Antibody Fv design against a bacterial ArsR/SmtB family metalloregulator

The binder covers a largely helical surface of this ArsR/SmtB family transcription factor, along with neighbouring strands and loops. The surface mixes arginine and lysine with neutral polar side chains and a few hydrophobic ones. All structures and binding outcomes here are computational estimates, and none has been measured.

Target sequence: METITLHHSAPQAVSLLKAMANERRLLILCYLLEGELSVGTMSDRLELSQSALSQHLAWLRRDGLVATRKESQTVFYRLRSQEVKSMIQLLQQMYC

Starting design: VH: EVQLQESGPGLVKPGGSLSLSCAASGFSFVTYLMSWVRQTPERGLEWVAYINPFGIIEYAPSTVKGRFTVSRDNAKNTLYLQMNSLTSEDTAVYYCAAEGPDIPNALAYWGQGTLVTVSS VL: DIQMTQSPASLSASVGDRVTITCRASENIYSLLAWYQQKPGKSPKLLVYNANNLAEGVPSRFSGSGSGTDFSLTISSLQPEDFATYYCQHHLSDVWTFGSGTKLEIK

Co-folded model of the target and the binder:
Amino acid sequence: METITLHHSAPQAVSLLKAMANERRLLILCYLLEGELSVGTMSDRLELSQSALSQHLAWLRRDGLVATRKESQTVFYRLRSQEVKSMIQLLQQMYC
Amino acid sequence: EVQLQESGPGLVKPGGSLSLSCAASGFSFVTYLMSWVRQTPERGLEWVAYINPFGIIEYAPSTVKGRFTVSRDNAKNTLYLQMNSLTSEDTAVYYCAAEGPDIPNALAYWGQGTLVTVSS
Amino acid sequence: DIQMTQSPASLSASVGDRVTITCRASENIYSLLAWYQQKPGKSPKLLVYNANNLAEGVPSRFSGSGSGTDFSLTISSLQPEDFATYYCQHHLSDVWTFGSGTKLEIK
């Protein structure tokens, strides 16, 4: 490997890692490996208030880790891409 | 001290095109979500588009989608808005605004705004 | 799209008064609401995020409250610099909507 290009994109990579550097957000991402979930379903499973959960989800969406789909008045969240899924699966294999 | 400064020519005829830029300083631009927001006395504040640190883009409803393109140049710390097929309804003050990792879910920094006038 | 309804559209008050401005969302937005202040000829300034968190440098006389669909911004003792227009905004989905604004004028 001649040159590692990550150092030109390091601030973006660090921003992504900072979005994941929270116990609650990591658990959210792990649950989303199952497929898309609503705020209500995740709130019940994680035993977090919907207010606290929604703030974490909005942060994850801002940084591109999750995407949304709206059905009527219900918002469903999913992992944004296969690359994100693979990254979360690796963390799950190592620690979860 | 954070600074956001919009630029642009300010006057264009209906059907025309205009490119706005916003120069940023005083923060790590590459880690911020950048937005365009416009304002008129009649409609108030209207979010136009955002582009996140990774190049993920969202546009406001179909009134601007397809005519406007947002982009960023992280090497130049500059946000851009390309506006095409302009109508008089696009006349507004255009702000650039930023959301950073420290204050999520809100636009913490705003430029001074630039007036775009679309008229014959 | 989620509609944001602010009330009142305008109000007059005196220095020292306590005022409350409300914002109602057409759907549950949990706590994903921000408040902005805008003075004539100036750009908006963030006051409150996530419904009740004061932004850095904002005086403690400002406070936000609410969740779900009903939110309010309270100024406990108006100062001369507080006369401005106030806007709410939600961040629930990828389409962000502002309220129509509340103009606070000196009586």

Numbering runs sequentially along each chain rather than following an antibody scheme. Binder residues are marked heavy-chain or light-chain, and unmarked residues are the target's. Each design is made from, and compared with, the working design, the best so far.

Design 1. With L to K at light-chain position 32, predicted recognition of the target is far poorer than at the start. The leucine rests against S54, Q55 and A58, whereas the variant cannot be placed reliably. Burying a charge there is a plausible cost.

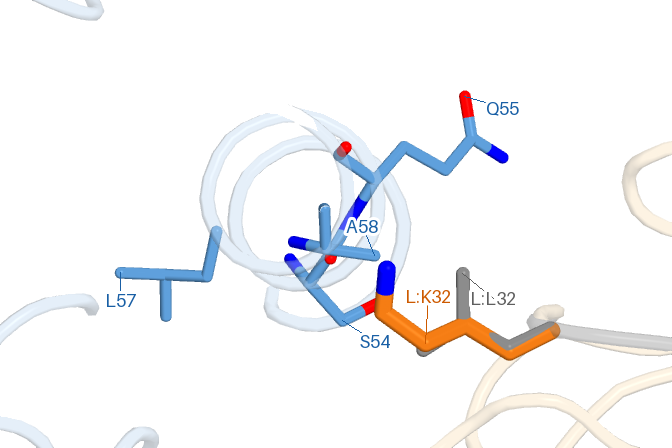
The light-chain L to K swap at position 32, laid onto the earlier pose near S54, Q55 and A58, with the old side chain gray, the new one orange and target residues blue. Throughout, dashed lines are the polar contacts of just the one model drawn; the text follows the consensus of the predictions, so the two can differ.

Design 2. Should S to T be made at light-chain position 93, recognition is expected to improve. Serine grazes R61 and threonine grazes R61 and K70, which explains little. Elsewhere, heavy-chain T31 and E99 gain backbone hydrogen bonds to R62, suggesting an indirect effect. The swap is kept.

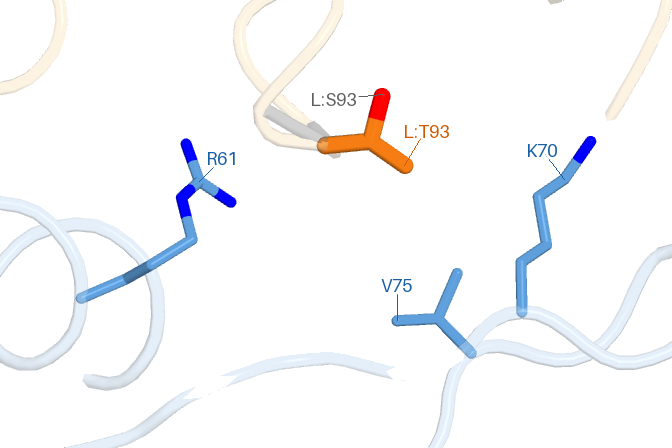
The light-chain S to T swap at position 93, with R61, K70 and V75.

Design 3. Versus the working design, I to V at light-chain position 29 is predicted to give about as good a binder. Neither side chain touches the target steadily, and isoleucine stays.

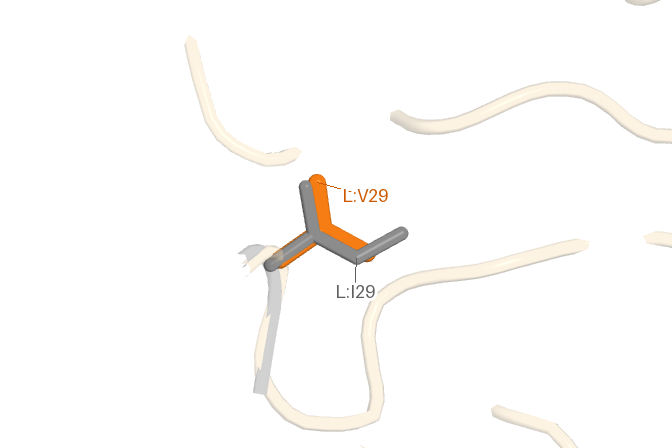
The light-chain I to V swap at position 29, with no target residue close enough to draw.

Design 4. With P to L at heavy-chain position 101 and Y to Q at light-chain position 30, computed recognition is far poorer. The proline only brushes W59 and R62, while the tyrosine lies against V39, Q50 and S54. The variant has no dependable pose. Losing the aromatic ring may be responsible, but neither swap is tested alone.

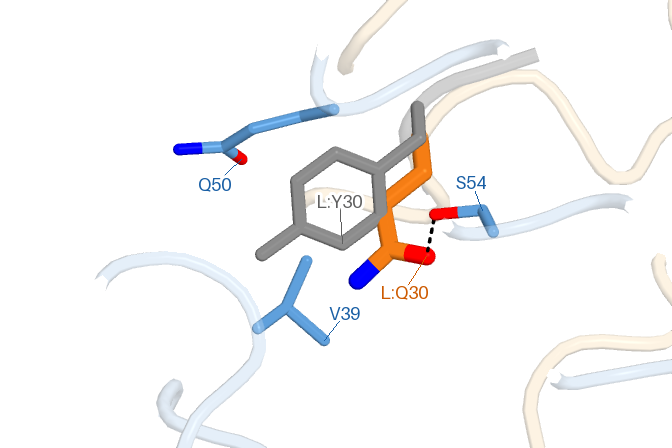
The light-chain Y to Q swap at position 30, with V39, Q50 and S54.

Design 5. Should G to L at heavy-chain position 100 join N to P at light-chain position 50 and T to G at light-chain position 93, recognition is predicted to deteriorate. The leucine finds no steady contact, and the proline largely gives up the packing on Q55. The new glycine's backbone bonds to R61, but backbone bonds from light-chain H91 and L92 to R61, and from heavy-chain E99 to R62, disappear.

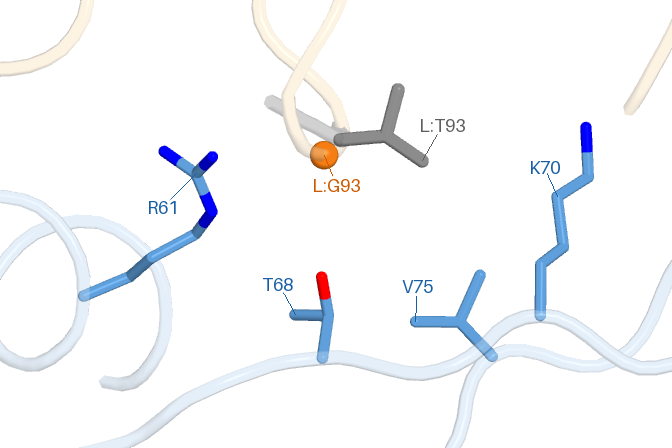
The light-chain T to G swap at position 93, with R61, T68, K70 and V75.

Design 6. Against the working design, V to T at heavy-chain position 30 is modelled as a comparable binder. Threonine loses valine's packing on P11 and Q12, so that contact seems to contribute little. Valine stays.

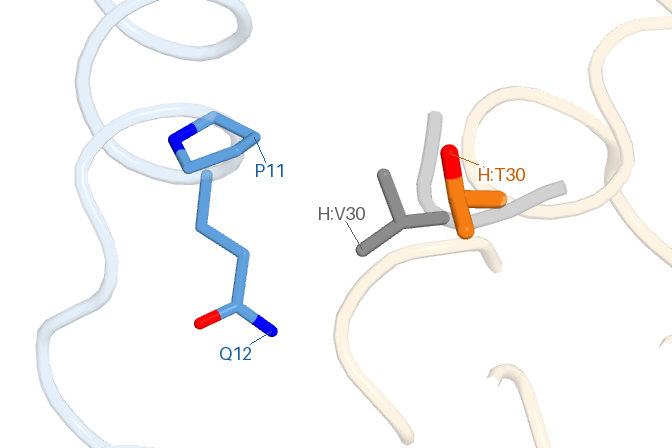
The heavy-chain V to T swap at position 30, with P11 and Q12.

Design 7. In the variant with E to L at light-chain position 27 and Y to V at light-chain position 30, predicted recognition is poorer. Leucine touches K70 and Q73 but cannot keep glutamate's salt bridge to K70. The shorter valine meets Q50, S51 and S54 but misses V39. Either loss could matter, as could shifts elsewhere, including heavy-chain P104 leaving W59.

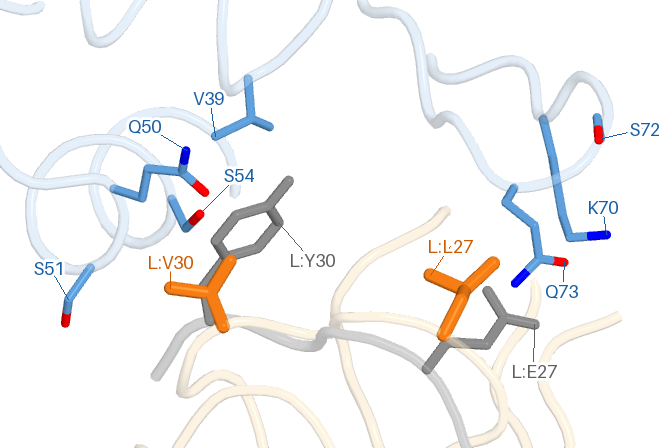
The light-chain swaps E to L at position 27 and Y to V at position 30, with V39, Q50, S54, K70 and Q73.

Design 8. Should P to E be made at heavy-chain position 101, recognition is expected to improve. Proline's faint contact with W59 and R62 goes, and glutamate has no steady partner. However, heavy-chain D102 now lies against W59, and heavy-chain P53 and P104 against R62. The loop may settle better without proline, and an acid may suit this basic surface. The swap is kept.

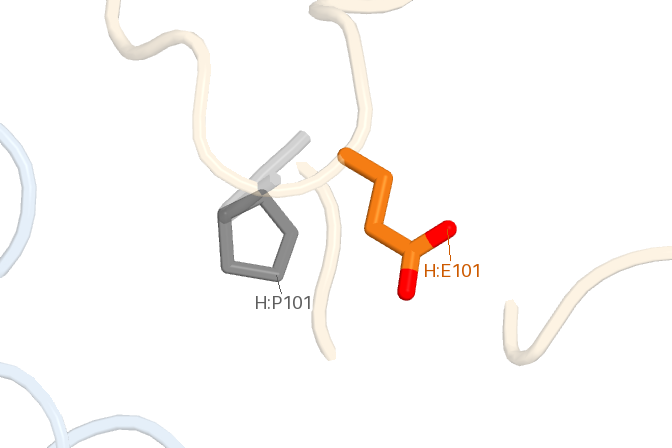
The heavy-chain P to E swap at position 101, with the old binder laid onto the new pose and no target residue close enough to draw.

Design 9. Versus the working design, P to K at heavy-chain position 53 gives the weaker predicted binder. Lysine trades packing on R62 for a hydrogen bond to S15 and a salt bridge with D63. Heavy-chain T31 and N52 lose their hydrogen bonds to R62, which may outweigh those gains in this setting.

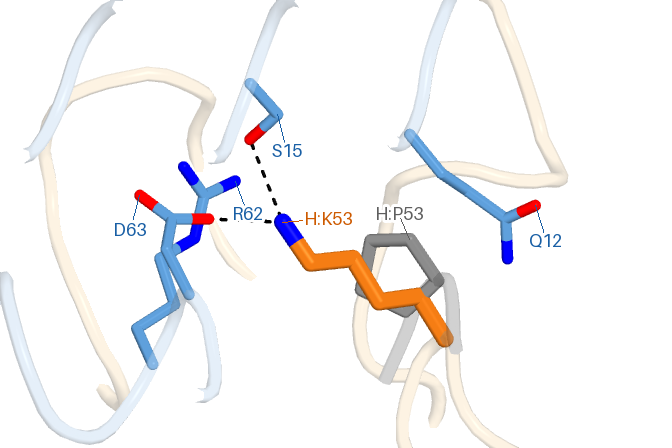
The heavy-chain P to K swap at position 53, with Q12, S15, R62 and D63.

Design 10. With N to A at heavy-chain position 105 and L to F at light-chain position 92, modelled recognition is poorer. Alanine loses asparagine's hydrogen bond to the A58 backbone and its packing on R62. Phenylalanine keeps leucine's contacts with R61 and V75, though light-chain T93 loses a backbone bond to R61. The alanine is the likelier cause, but it is not isolated.

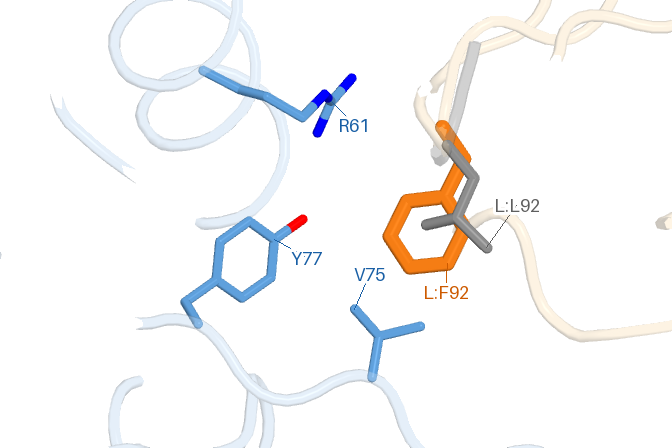
The light-chain L to F swap at position 92, with R61, V75 and Y77.

Design 11. Should F to L at heavy-chain position 54, N to F at heavy-chain position 105 and S to N at light-chain position 31 be combined, recognition is predicted to improve. The leucine retains Q12 but releases L16 and D63. The new phenylalanine gives up a hydrogen bond and spreads across A58, R61 and R62, where a ring can lie along arginine side chains. The new asparagine packs against S51 and Q55, serine's former hydrogen-bond partners, and bonds to S54. All three are kept, with no single swap credited.

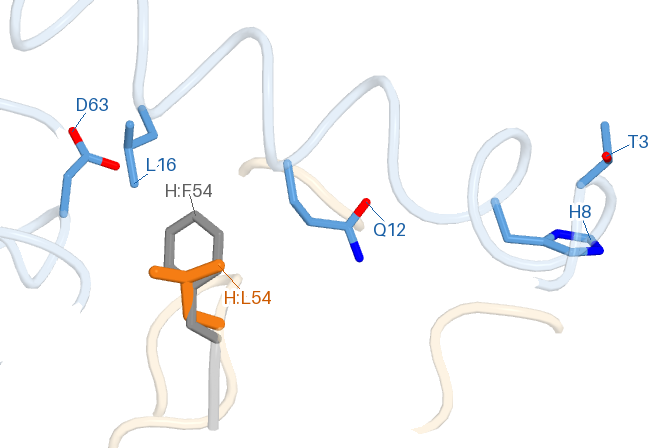
The heavy-chain F to L swap at position 54, with Q12, L16 and D63.

Design 12. Against the working design, the variant with I to W at heavy-chain position 56, H to E at light-chain position 91 and T to D at light-chain position 93 is predicted to bind far more weakly. Tryptophan still meets R80, glutamate keeps the backbone bond to R61, and aspartate only skims the target. Light-chain L32 loses packing on Q55, and light-chain D94 on R61. Crowding acids near light-chain D94 may be costly, but the contacts hardly explain so large a drop.

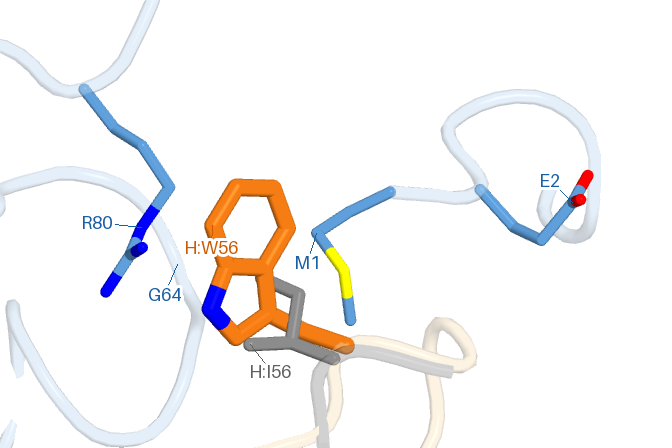
The heavy-chain I to W swap at position 56, with G64 and R80.

Design 13. With P to K at heavy-chain position 53 and E to D at heavy-chain position 99, computed recognition is improved. Lysine again engages S15 and D63, despite lying near the like charge of R62. Aspartate keeps the R62 salt bridge without glutamate's packing, perhaps leaving room for its neighbours. R62 loses its bond from heavy-chain T31 but gains packing from heavy-chain L33 and a backbone bond from heavy-chain G100, while heavy-chain E101 forms a salt bridge with K18. Both swaps are kept.

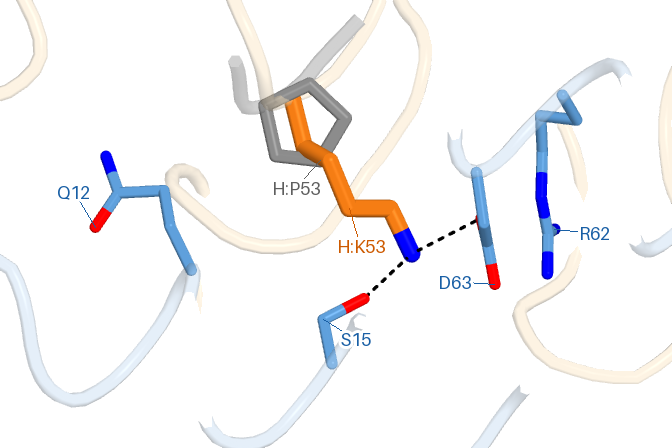
The heavy-chain P to K swap at position 53, with Q12, S15, R62 and D63.

Design 14. Should W to L be made at light-chain position 96, recognition is expected to stay much the same. Neither residue contacts the target steadily, although light-chain T93 regains a backbone bond to R61. Tryptophan stays.

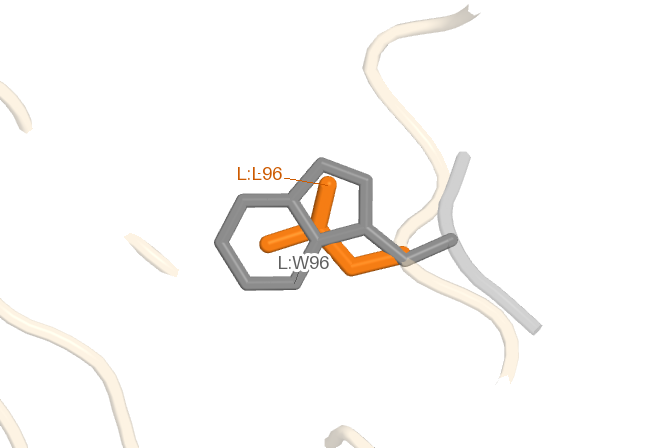
The light-chain W to L swap at position 96, with no target residue close enough to draw.

Design 15. Versus the working design, D to E at heavy-chain position 99 gives the weaker predicted binder. The salt bridge survives, but the longer acid lies against R62 again, and heavy-chain L33, N52 and G100 lose their hold on that residue. This reversal isolates a benefit of aspartate, at least alongside heavy-chain K53.

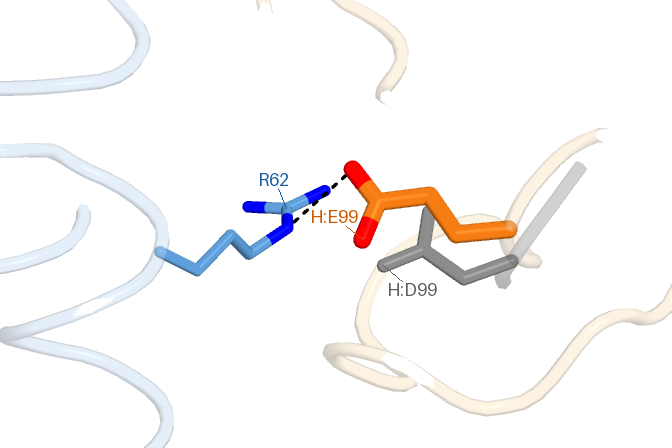
The heavy-chain D to E swap at position 99, with R62.

Design 16. With F to N at heavy-chain position 105, predicted recognition is about equal. Asparagine keeps the packing on R62 but not on A58 or R61. New contacts from light-chain L32 to A58 and light-chain T93 to R61 may compensate. The ring appears dispensable here, though it remains in the working design.

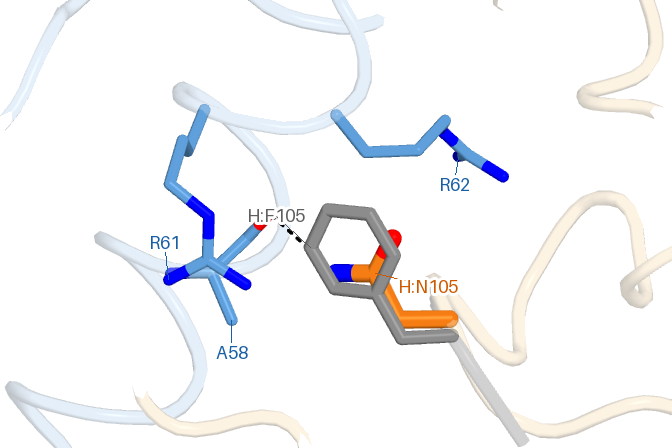
The heavy-chain F to N swap at position 105, with A58, R61 and R62.

Design 17. Should G to R at heavy-chain position 100, F to M at heavy-chain position 105 and H to F at light-chain position 91 be combined, recognition is predicted to change little. Arginine loses glycine's backbone bond to R62, while methionine still covers R61 and R62 but not A58. The new phenylalanine preserves the bond to R61, which comes from the backbone. None is carried forward.

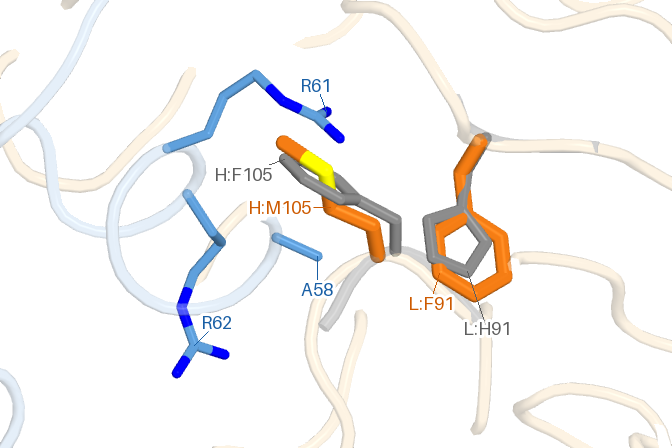
The swaps F to M at heavy-chain position 105 and H to F at light-chain position 91, with A58, R61 and R62.

Design 18. Against the working design, V to I at heavy-chain position 30 is modelled as a similarly good binder. Isoleucine reaches Q12 as well as P11, with no evident benefit, so valine stays.

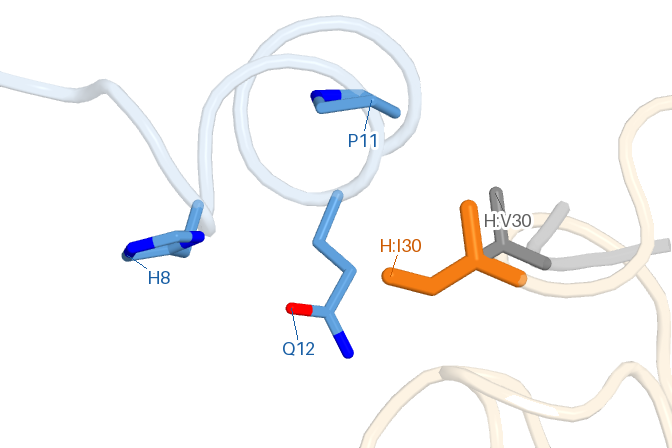
The heavy-chain V to I swap at position 30, with H8, P11 and Q12.

The best overall is design 13, which has a confidently modelled interface and is predicted to bind far better than the start. It carries heavy-chain K53, L54, D99, E101 and F105, and light-chain N31 and T93.

Final design: VH: EVQLQESGPGLVKPGGSLSLSCAASGFSFVTYLMSWVRQTPERGLEWVAYINKLGIIEYAPSTVKGRFTVSRDNAKNTLYLQMNSLTSEDTAVYYCAADGEDIPFALAYWGQGTLVTVSS VL: DIQMTQSPASLSASVGDRVTITCRASENIYNLLAWYQQKPGKSPKLLVYNANNLAEGVPSRFSGSGSGTDFSLTISSLQPEDFATYYCQHHLTDVWTFGSGTKLEIK

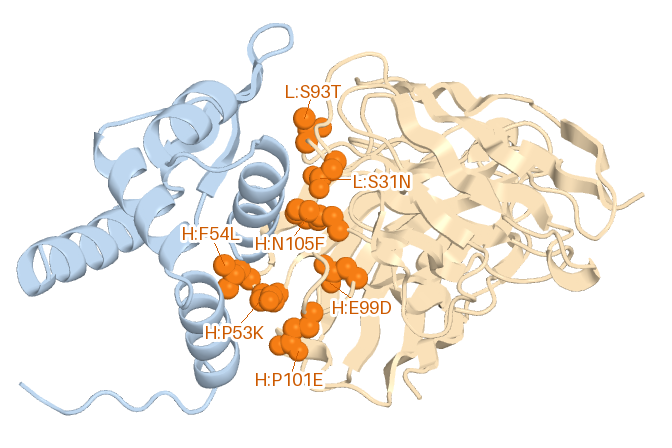
The whole final complex, with the target pale blue, the binder pale orange and side chains that differ from the start as orange spheres.

The predictions favor a binder organized around R61 and R62. R62 takes a short acid at heavy-chain position 99, supported by heavy-chain L33, N52 and G100. R61 takes a salt bridge from light-chain D94 and backbone bonds from light-chain positions 91 and 92. On the heavy chain, glutamate is preferred to proline at position 101, and lysine at position 53, facing S15 and D63, is favored only together with aspartate at position 99. Heavy-chain position 105 appears to accept varied side chains that reach R62.

On the light chain, the predictions favor keeping leucine at position 32 and, on evidence from combined swaps, tyrosine at position 30 and an acid at position 27 facing K70. The swaps tried at heavy-chain position 30 and light-chain positions 29 and 96 offer little. The models argue against lysine at light-chain position 32 and, less certainly, against extra acids at light-chain positions 91 and 93 or changes that strip away the backbone bonds to R61 and R62.